Interviewer: What is the target, and where does the binder sit?

Designer: It is DNA topoisomerase IV from Hyphomicrobiales, possibly just one domain. An antibody Fv is modelled against a largely helical surface and an adjoining loop. Nothing here is measured in a lab: the structures are predictions, and each effect is judged from the computed interface.

Interviewer: The target sequence is: MTALVTESRFDNPDRAYNAIIDAHRDLDDAASAYFNAKLVLILANHIGDQTVLEQALQLAASDSE

The starting Fv is: VH: QVQLVQSGAEVKKPGSSVKVSCKASGGTISRSPVSWVRQAPGQGLEWMGWIFQILGIINYAQKFQGRVIITADESSNTAYMELNSLKSEDTAVYYCAKEEEATNLLQAVLQGLRLEIWGQGTMVTVSS VL: DIVLTQTPLSLPVSLGDQASISCRSSQSLSNILGKNDLHWYLQKPGQSPKLLIYKVSNRYSGVPDRFSGSGSGTDFTLKISRVEAEDLGVYFCSQVDKTPTITFGAGTKLELK

How do we keep track?

Designer: Binder residues carry VH or VL and are numbered sequentially along each chain, not by an antibody scheme. All others are the target's. Each trial is compared with the reference, the best design so far.

Interviewer: We begin with VH Pro33→Ile in CDR-H1, plus VL Thr99→Asn and VL Pro100→Val in CDR-L3. VH Pro33 has no steady contact, VL Thr99 grazes target Ala30 and Ala31, and VL Pro100 rests on Tyr34. What happens?

Designer: Predicted binding is stronger, so this becomes the reference. VH Ile33 meets Tyr34, VL Asn99 hydrogen-bonds to the Asp28 backbone and touches Ala31, and VL Val100 covers Ala31 and Tyr34. VH Leu106 and VH Leu110 gain contacts, while VH Trp50 loses Tyr34. Added packing and the hydrogen bond may both help, but no single change can take the credit.

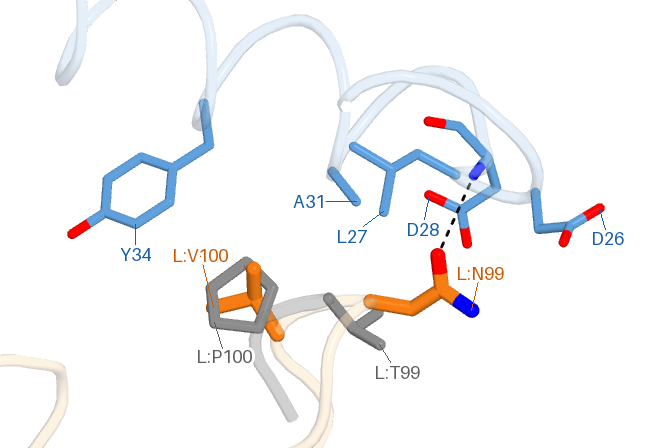
VL Thr99→Asn and VL Pro100→Val near target Asp28, Ala31 and Tyr34, with old side chains gray, new ones orange and target residues blue. These views use one predicted model apiece and draw its polar contacts as dashes; a bond that most other predictions lack is treated as absent in the text.

Interviewer: What about VH Ile57→Arg? That CDR-H2 isoleucine lies against target Ala30, Ala33 and Tyr34.

Designer: It is predicted to be very harmful, and no reliable pose emerges. A long, charged side chain probably suits this small nonpolar patch poorly.

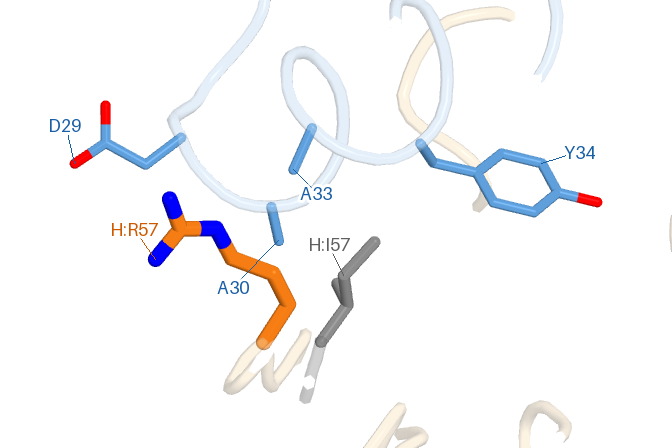
VH Ile57→Arg beside target Ala30, Ala33 and Tyr34.

Interviewer: Next come VH Ile57→Trp on that same patch, VH Leu110→Arg in CDR-H3, where leucine touches target Ile42, and VL Val100→Ile, where valine touches Ala31 and Tyr34.

Designer: Predicted binding is far weaker, with no dependable pose. Bulk at the alanines or charge against Ile42 could be responsible, but the effects cannot be separated.

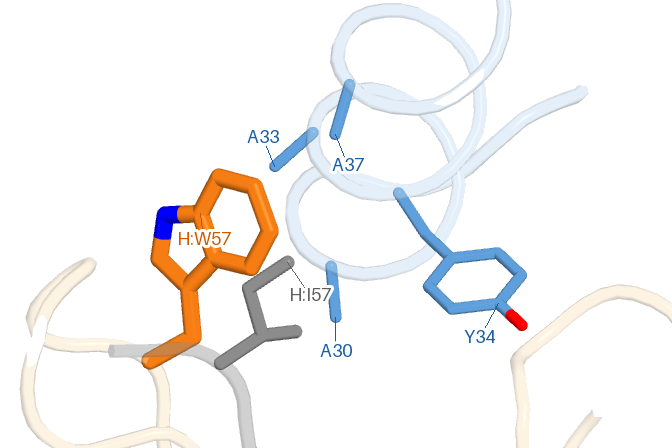
VH Ile57→Trp near target Ala30, Ala33, Tyr34 and Ala37.

Interviewer: And VL Lys98→Arg? The CDR-L3 lysine leans on target Leu27.

Designer: This is predicted to boost binding and is carried forward. Arginine keeps Leu27 and hydrogen-bonds to the backbone of Ala23 and Arg25, while VH Trp50 and VH Leu55 pick up Tyr34. Its broad guanidinium group probably bridges backbone carbonyls better than lysine's single amine.

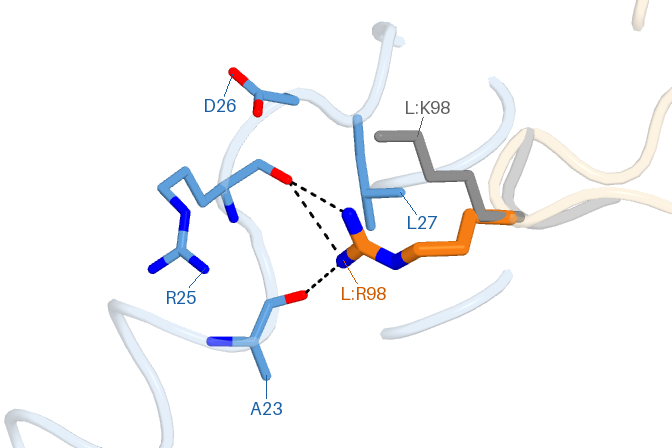
VL Lys98→Arg with target Ala23, Arg25, Asp26 and Leu27.

Interviewer: How does VH Ile58→Thr fare? This CDR-H2 residue only brushes target Ala30.

Designer: The variant is predicted to bind much more weakly. Threonine also just brushes Ala30, and VH Trp50 loses Tyr34. Direct contacts explain little; isoleucine may support the loop's shape.

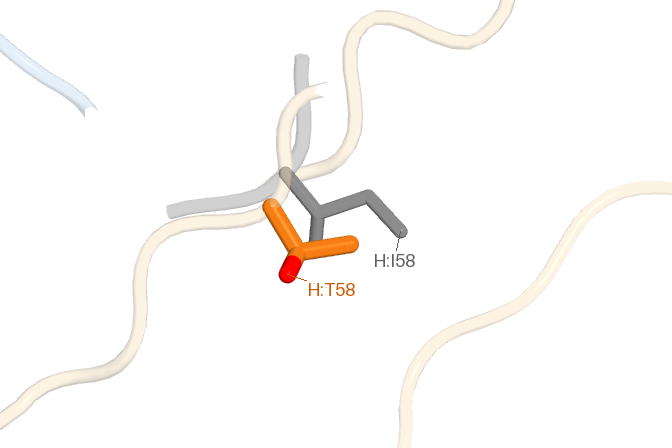
VH Ile58→Thr, with no target residue close enough to draw.

Interviewer: What of VH Ile57→Tyr, replacing the contact with target Ala30, Ala33 and Tyr34?

Designer: It is predicted to diminish binding sharply. Tyrosine hydrogen-bonds to the Ala33 backbone and touches Ala33, Tyr34 and Ala37, but leaves Ala30. VH Leu55 loses Ala37, VH Asn59 loses Ala30, and VL Asn99 no longer packs against Asp28. The ring seems to disturb its neighbours more than a new hydrogen bond can repay.

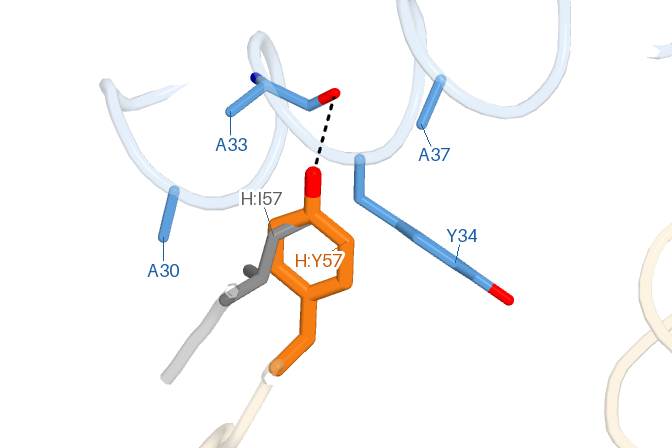
VH Ile57→Tyr among target Ala30, Ala33, Tyr34 and Ala37.

Interviewer: Now take VH Phe52→Pro, VH Ile57→Trp and VL Asn99→Lys. The CDR-H2 phenylalanine touches target Tyr34, the isoleucine covers Ala30, Ala33 and Tyr34, and the asparagine bonds to the Asp28 backbone and touches Ala31.

Designer: The combination is predicted to be very harmful, leaving no trustworthy pose. Each change disturbs an existing contact, so the blame is unclear, though every larger replacement for VH Ile57 so far accompanies a steep fall.

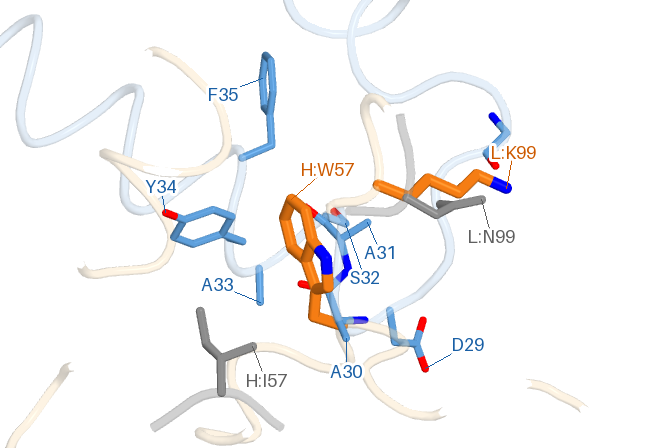
VH Ile57→Trp and VL Asn99→Lys near target Ala30, Ala31, Ala33 and Tyr34, with the variant laid onto the earlier pose.

Interviewer: In CDR-H3, VH Leu106 spans target Leu41, Ile42 and Asn45. What does VH Leu106→Ile do?

Designer: Predicted binding is weaker. Isoleucine keeps only Asn45; VH Val109 gains Ile42, but VH Leu55 loses Tyr34. Branching closer to the backbone probably keeps the side chain from reaching the hydrophobic residues.

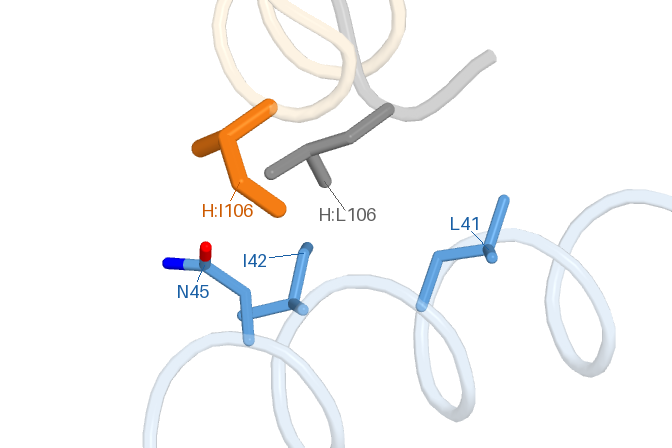
VH Leu106→Ile beside target Leu41, Ile42 and Asn45.

Interviewer: And VH Leu110→Met, where leucine sits against target Ile42?

Designer: That is predicted to diminish binding. Methionine still touches Ile42, so the contacts don't explain the loss. Its more flexible chain may fit less snugly.

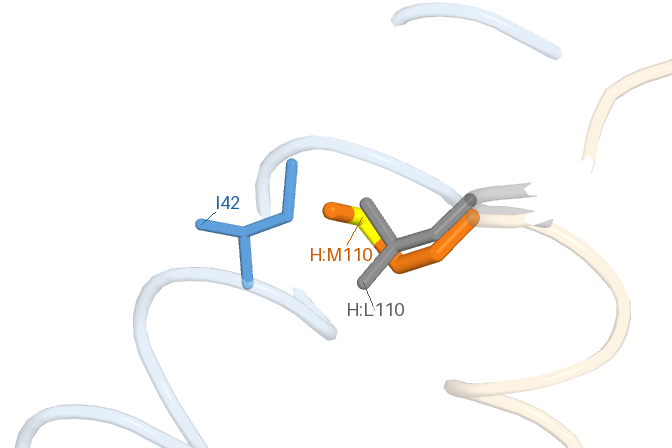
VH Leu110→Met next to target Ile42.

Interviewer: Consider VH Ala108→Val, VH Val109→Leu and VL Arg98→Tyr. In CDR-H3, the alanine has no steady contact and the valine touches target Tyr34, Lys38 and Leu41. The arginine bonds to the Ala23 and Arg25 backbone and touches Leu27.

Designer: Predicted binding is much weaker, and the pose shifts. VH Val108 makes no steady contact, VH Leu109 keeps Tyr34 and Lys38 but not Leu41, and VL Tyr98 merely grazes Lys38. VH Ile33, VH Phe52 and VH Leu55 all lose Tyr34. Losing the arginine anchor could contribute, as could extra bulk in CDR-H3.

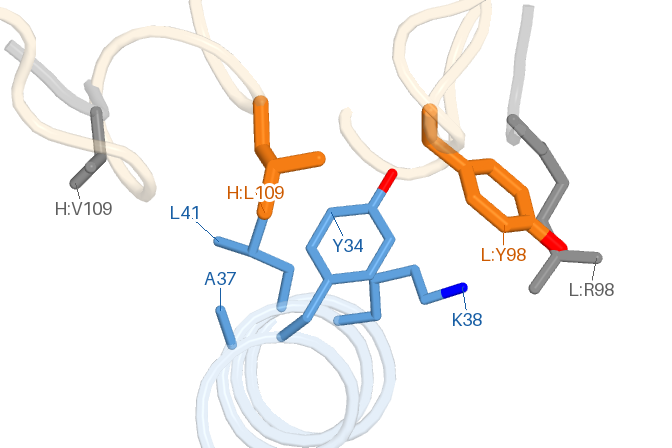
VH Val109→Leu and VL Arg98→Tyr near target Tyr34, Lys38 and Leu41, with the old binder laid onto the new pose.

Interviewer: Another trial combines VH Phe52→Ile, VH Val109→Gln and VH Leu110→Phe. The old residues touch target Tyr34, the Tyr34–Lys38–Leu41 stretch, and Ile42, respectively.

Designer: This variant is predicted to bind more weakly. VH Ile52 keeps Tyr34, VH Gln109 sits on Leu41 and Ile42, and VH Phe110 has no steady partner. VL Val100 gains Ala31, but VH Leu55 loses Tyr34 and Ala37, and VH Leu106 loses Ile42. Looser hydrophobic packing is a plausible shared cause.

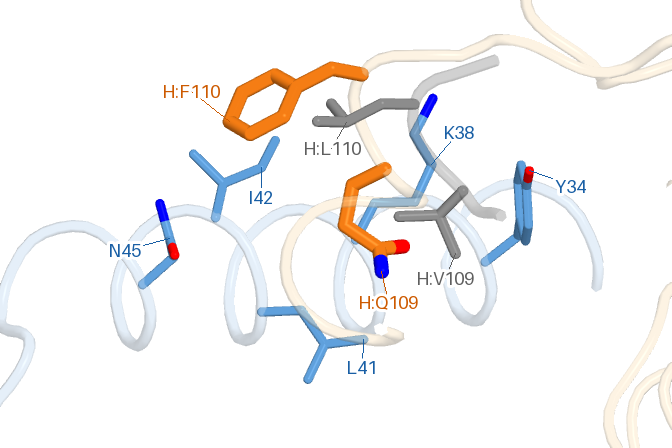
VH Val109→Gln and VH Leu110→Phe near target Tyr34, Lys38, Leu41 and Ile42.

Interviewer: What about VH Ile58→Phe, at the position that skims target Ala30?

Designer: It is predicted to be very harmful. Phenylalanine still only skims Ala30. Although VL Val100 gains Ala31, VH Trp50 and VH Leu55 lose Tyr34, and VH Ile57 loses Ala30. With both a smaller polar residue and a larger aromatic one faring badly, isoleucine's shape may be what positions CDR-H2.

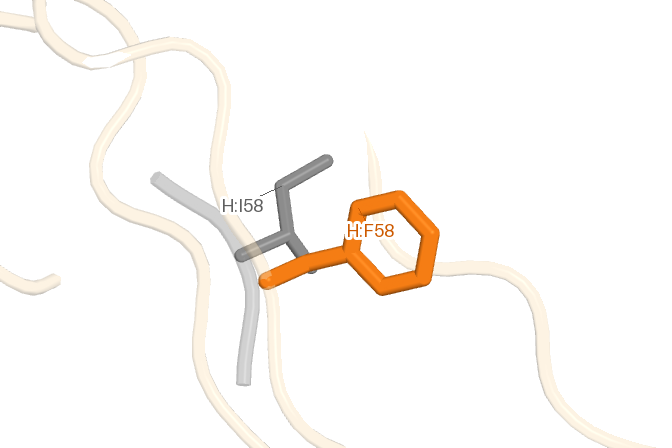
VH Ile58→Phe, with no target residue near enough to show.

Interviewer: VH Leu55, also in CDR-H2, rests on target Tyr34 and Ala37. How does VH Leu55→Ile do?

Designer: Predicted binding is far weaker. Isoleucine hardly reaches either residue, VH Trp50 loses Tyr34, and VL Asn99 stops packing against Asp28. As at VH Leu106, the position of the branch seems to matter even when size is unchanged.

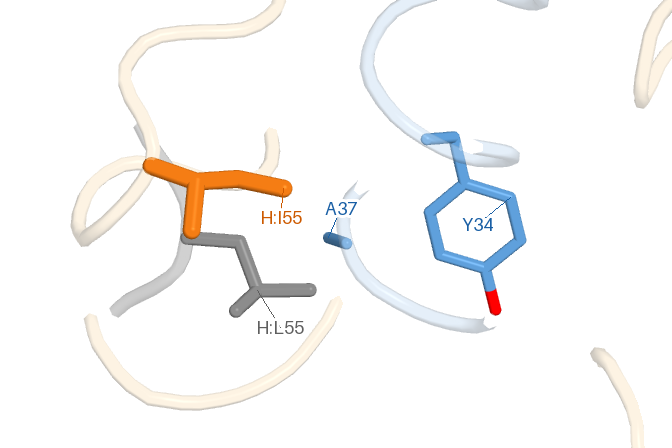
VH Leu55→Ile beside target Tyr34 and Ala37.

Interviewer: Then we have VH Glu116→Asp, VL Arg98→Lys and VL Val100→Ala. The CDR-H3 glutamate has no steady contact, the arginine holds target Ala23, Arg25 and Leu27, and the valine touches Tyr34.

Designer: Together they are predicted to diminish binding. VH Asp116 makes no steady contact, VL Ala100 keeps Tyr34, and VL Lys98 keeps Leu27 without the backbone bonds. VL Asn99 loses its bond to Asp28, and VH Leu55 loses Tyr34 and Ala37. This fits arginine's earlier advantage, though the other changes may contribute.

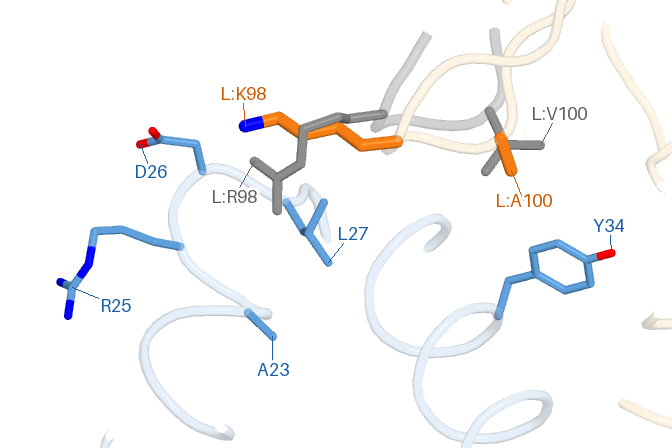
VL Arg98→Lys and VL Val100→Ala with target Ala23, Arg25, Leu27 and Tyr34.

Interviewer: Suppose VL Arg98→Lys and VL Val100→Ala, replacing those same contacts, come instead with VL Val56→Ala, at a CDR-L2 position with no steady contact?

Designer: Again, predicted binding is weaker. Neither VL Ala56 nor VL Lys98 has a steady partner, while VL Ala100 keeps target Tyr34. The Asp28 bond and the VH Leu55 contacts disappear as before. The repetition points toward the shared CDR-L3 pair, without separating them.

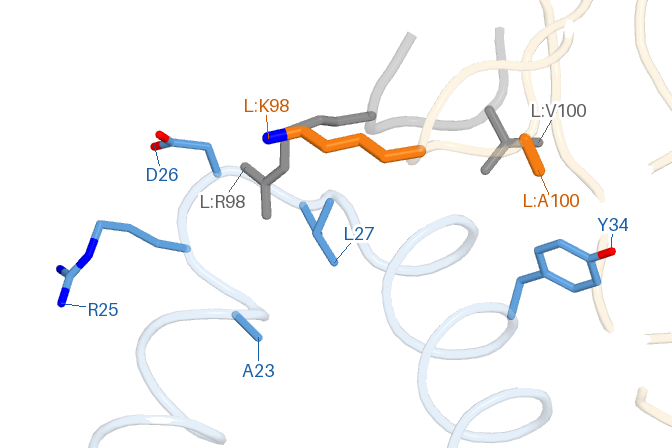
VL Arg98→Lys and VL Val100→Ala near target Ala23, Arg25, Leu27 and Tyr34.

Interviewer: What does VH Val109→Ser do alone, where valine touches target Tyr34, Lys38 and Leu41?

Designer: It is predicted to be harmful. Serine touches Leu41 and Ile42, leaving Tyr34 and Lys38. VL Val100 gains Ala31, but VH Trp50 loses Tyr34 and VH Leu55 loses both partners. Valine's compact nonpolar shape probably fills this spot better.

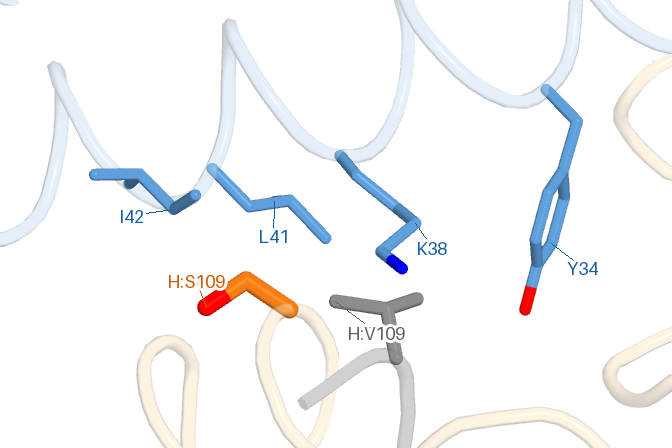
VH Val109→Ser among target Tyr34, Lys38, Leu41 and Ile42.

Interviewer: And VH Leu105→Ser? That CDR-H3 leucine lies against target Leu41.

Designer: The variant is predicted to bind much more weakly. Serine makes no steady contact, and VH Leu55 loses Tyr34. A short polar side chain presumably cannot replace the packing between leucines.

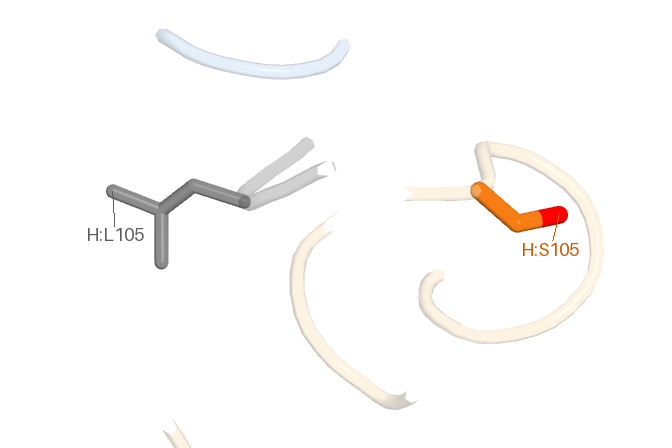
VH Leu105→Ser, with the old binder laid onto the new pose and no target residue close enough to draw.

Interviewer: How about VH Glu99→Gln? This CDR-H3 glutamate has no steady target contact.

Designer: It is predicted to be helpful and becomes the reference. Glutamine has no steady contact either, so contacts don't explain the gain. Removing a negative charge might settle the loop or ease repulsion from this acidic target.

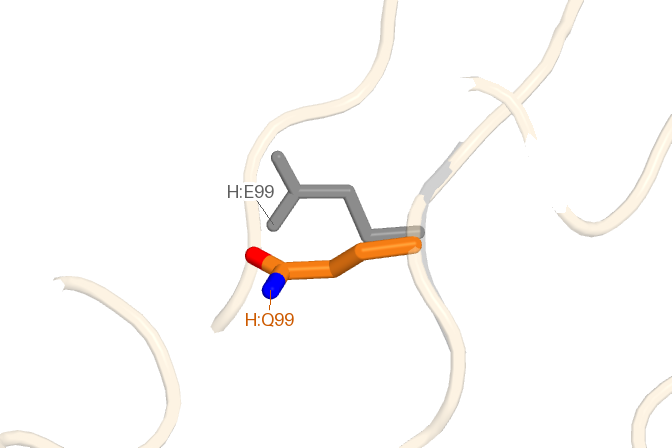
VH Glu99→Gln, with no target residue within drawing range.

Interviewer: Which design comes out best overall?

Designer: The one carrying VH Pro33→Ile, VH Glu99→Gln, VL Lys98→Arg, VL Thr99→Asn and VL Pro100→Val. It is predicted to bind far more tightly than the start, though confidence in its interface is moderate.

Its sequence is: VH: QVQLVQSGAEVKKPGSSVKVSCKASGGTISRSIVSWVRQAPGQGLEWMGWIFQILGIINYAQKFQGRVIITADESSNTAYMELNSLKSEDTAVYYCAKQEEATNLLQAVLQGLRLEIWGQGTMVTVSS VL: DIVLTQTPLSLPVSLGDQASISCRSSQSLSNILGKNDLHWYLQKPGQSPKLLIYKVSNRYSGVPDRFSGSGSGTDFTLKISRVEAEDLGVYFCSQVDRNVTITFGAGTKLELK

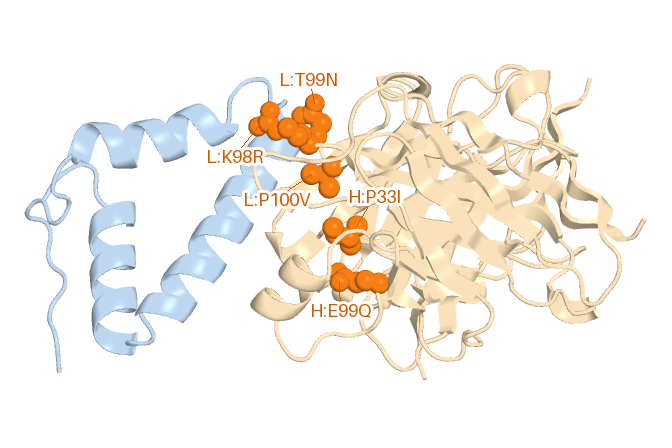
The final complex, with the target pale blue, the binder pale orange and side chains that differ from the start as orange spheres.

Interviewer: So what does this target want from a binder?

Designer: The predictions favor a hydrophobic cluster around target Tyr34, formed by VH Ile33, Trp50, Phe52, Leu55 and Ile57 with VL Val100. Further along the helix, they favor leucines at VH 105, 106 and 110 against target Leu41 and Ile42, and a compact valine at VH 109. Around the target's loop, they favor backbone hydrogen bonds from VL Arg98 and VL Asn99. Away from close contact, they prefer isoleucine at VH 58 and neutral glutamine at VH 99.

They disfavor bulky or charged side chains at VH 57 and serine at VH 105 or 109. Even swapping leucine for isoleucine at VH 55 or 106, or for methionine at VH 110, weakens predicted binding, so shape appears to matter along with hydrophobicity.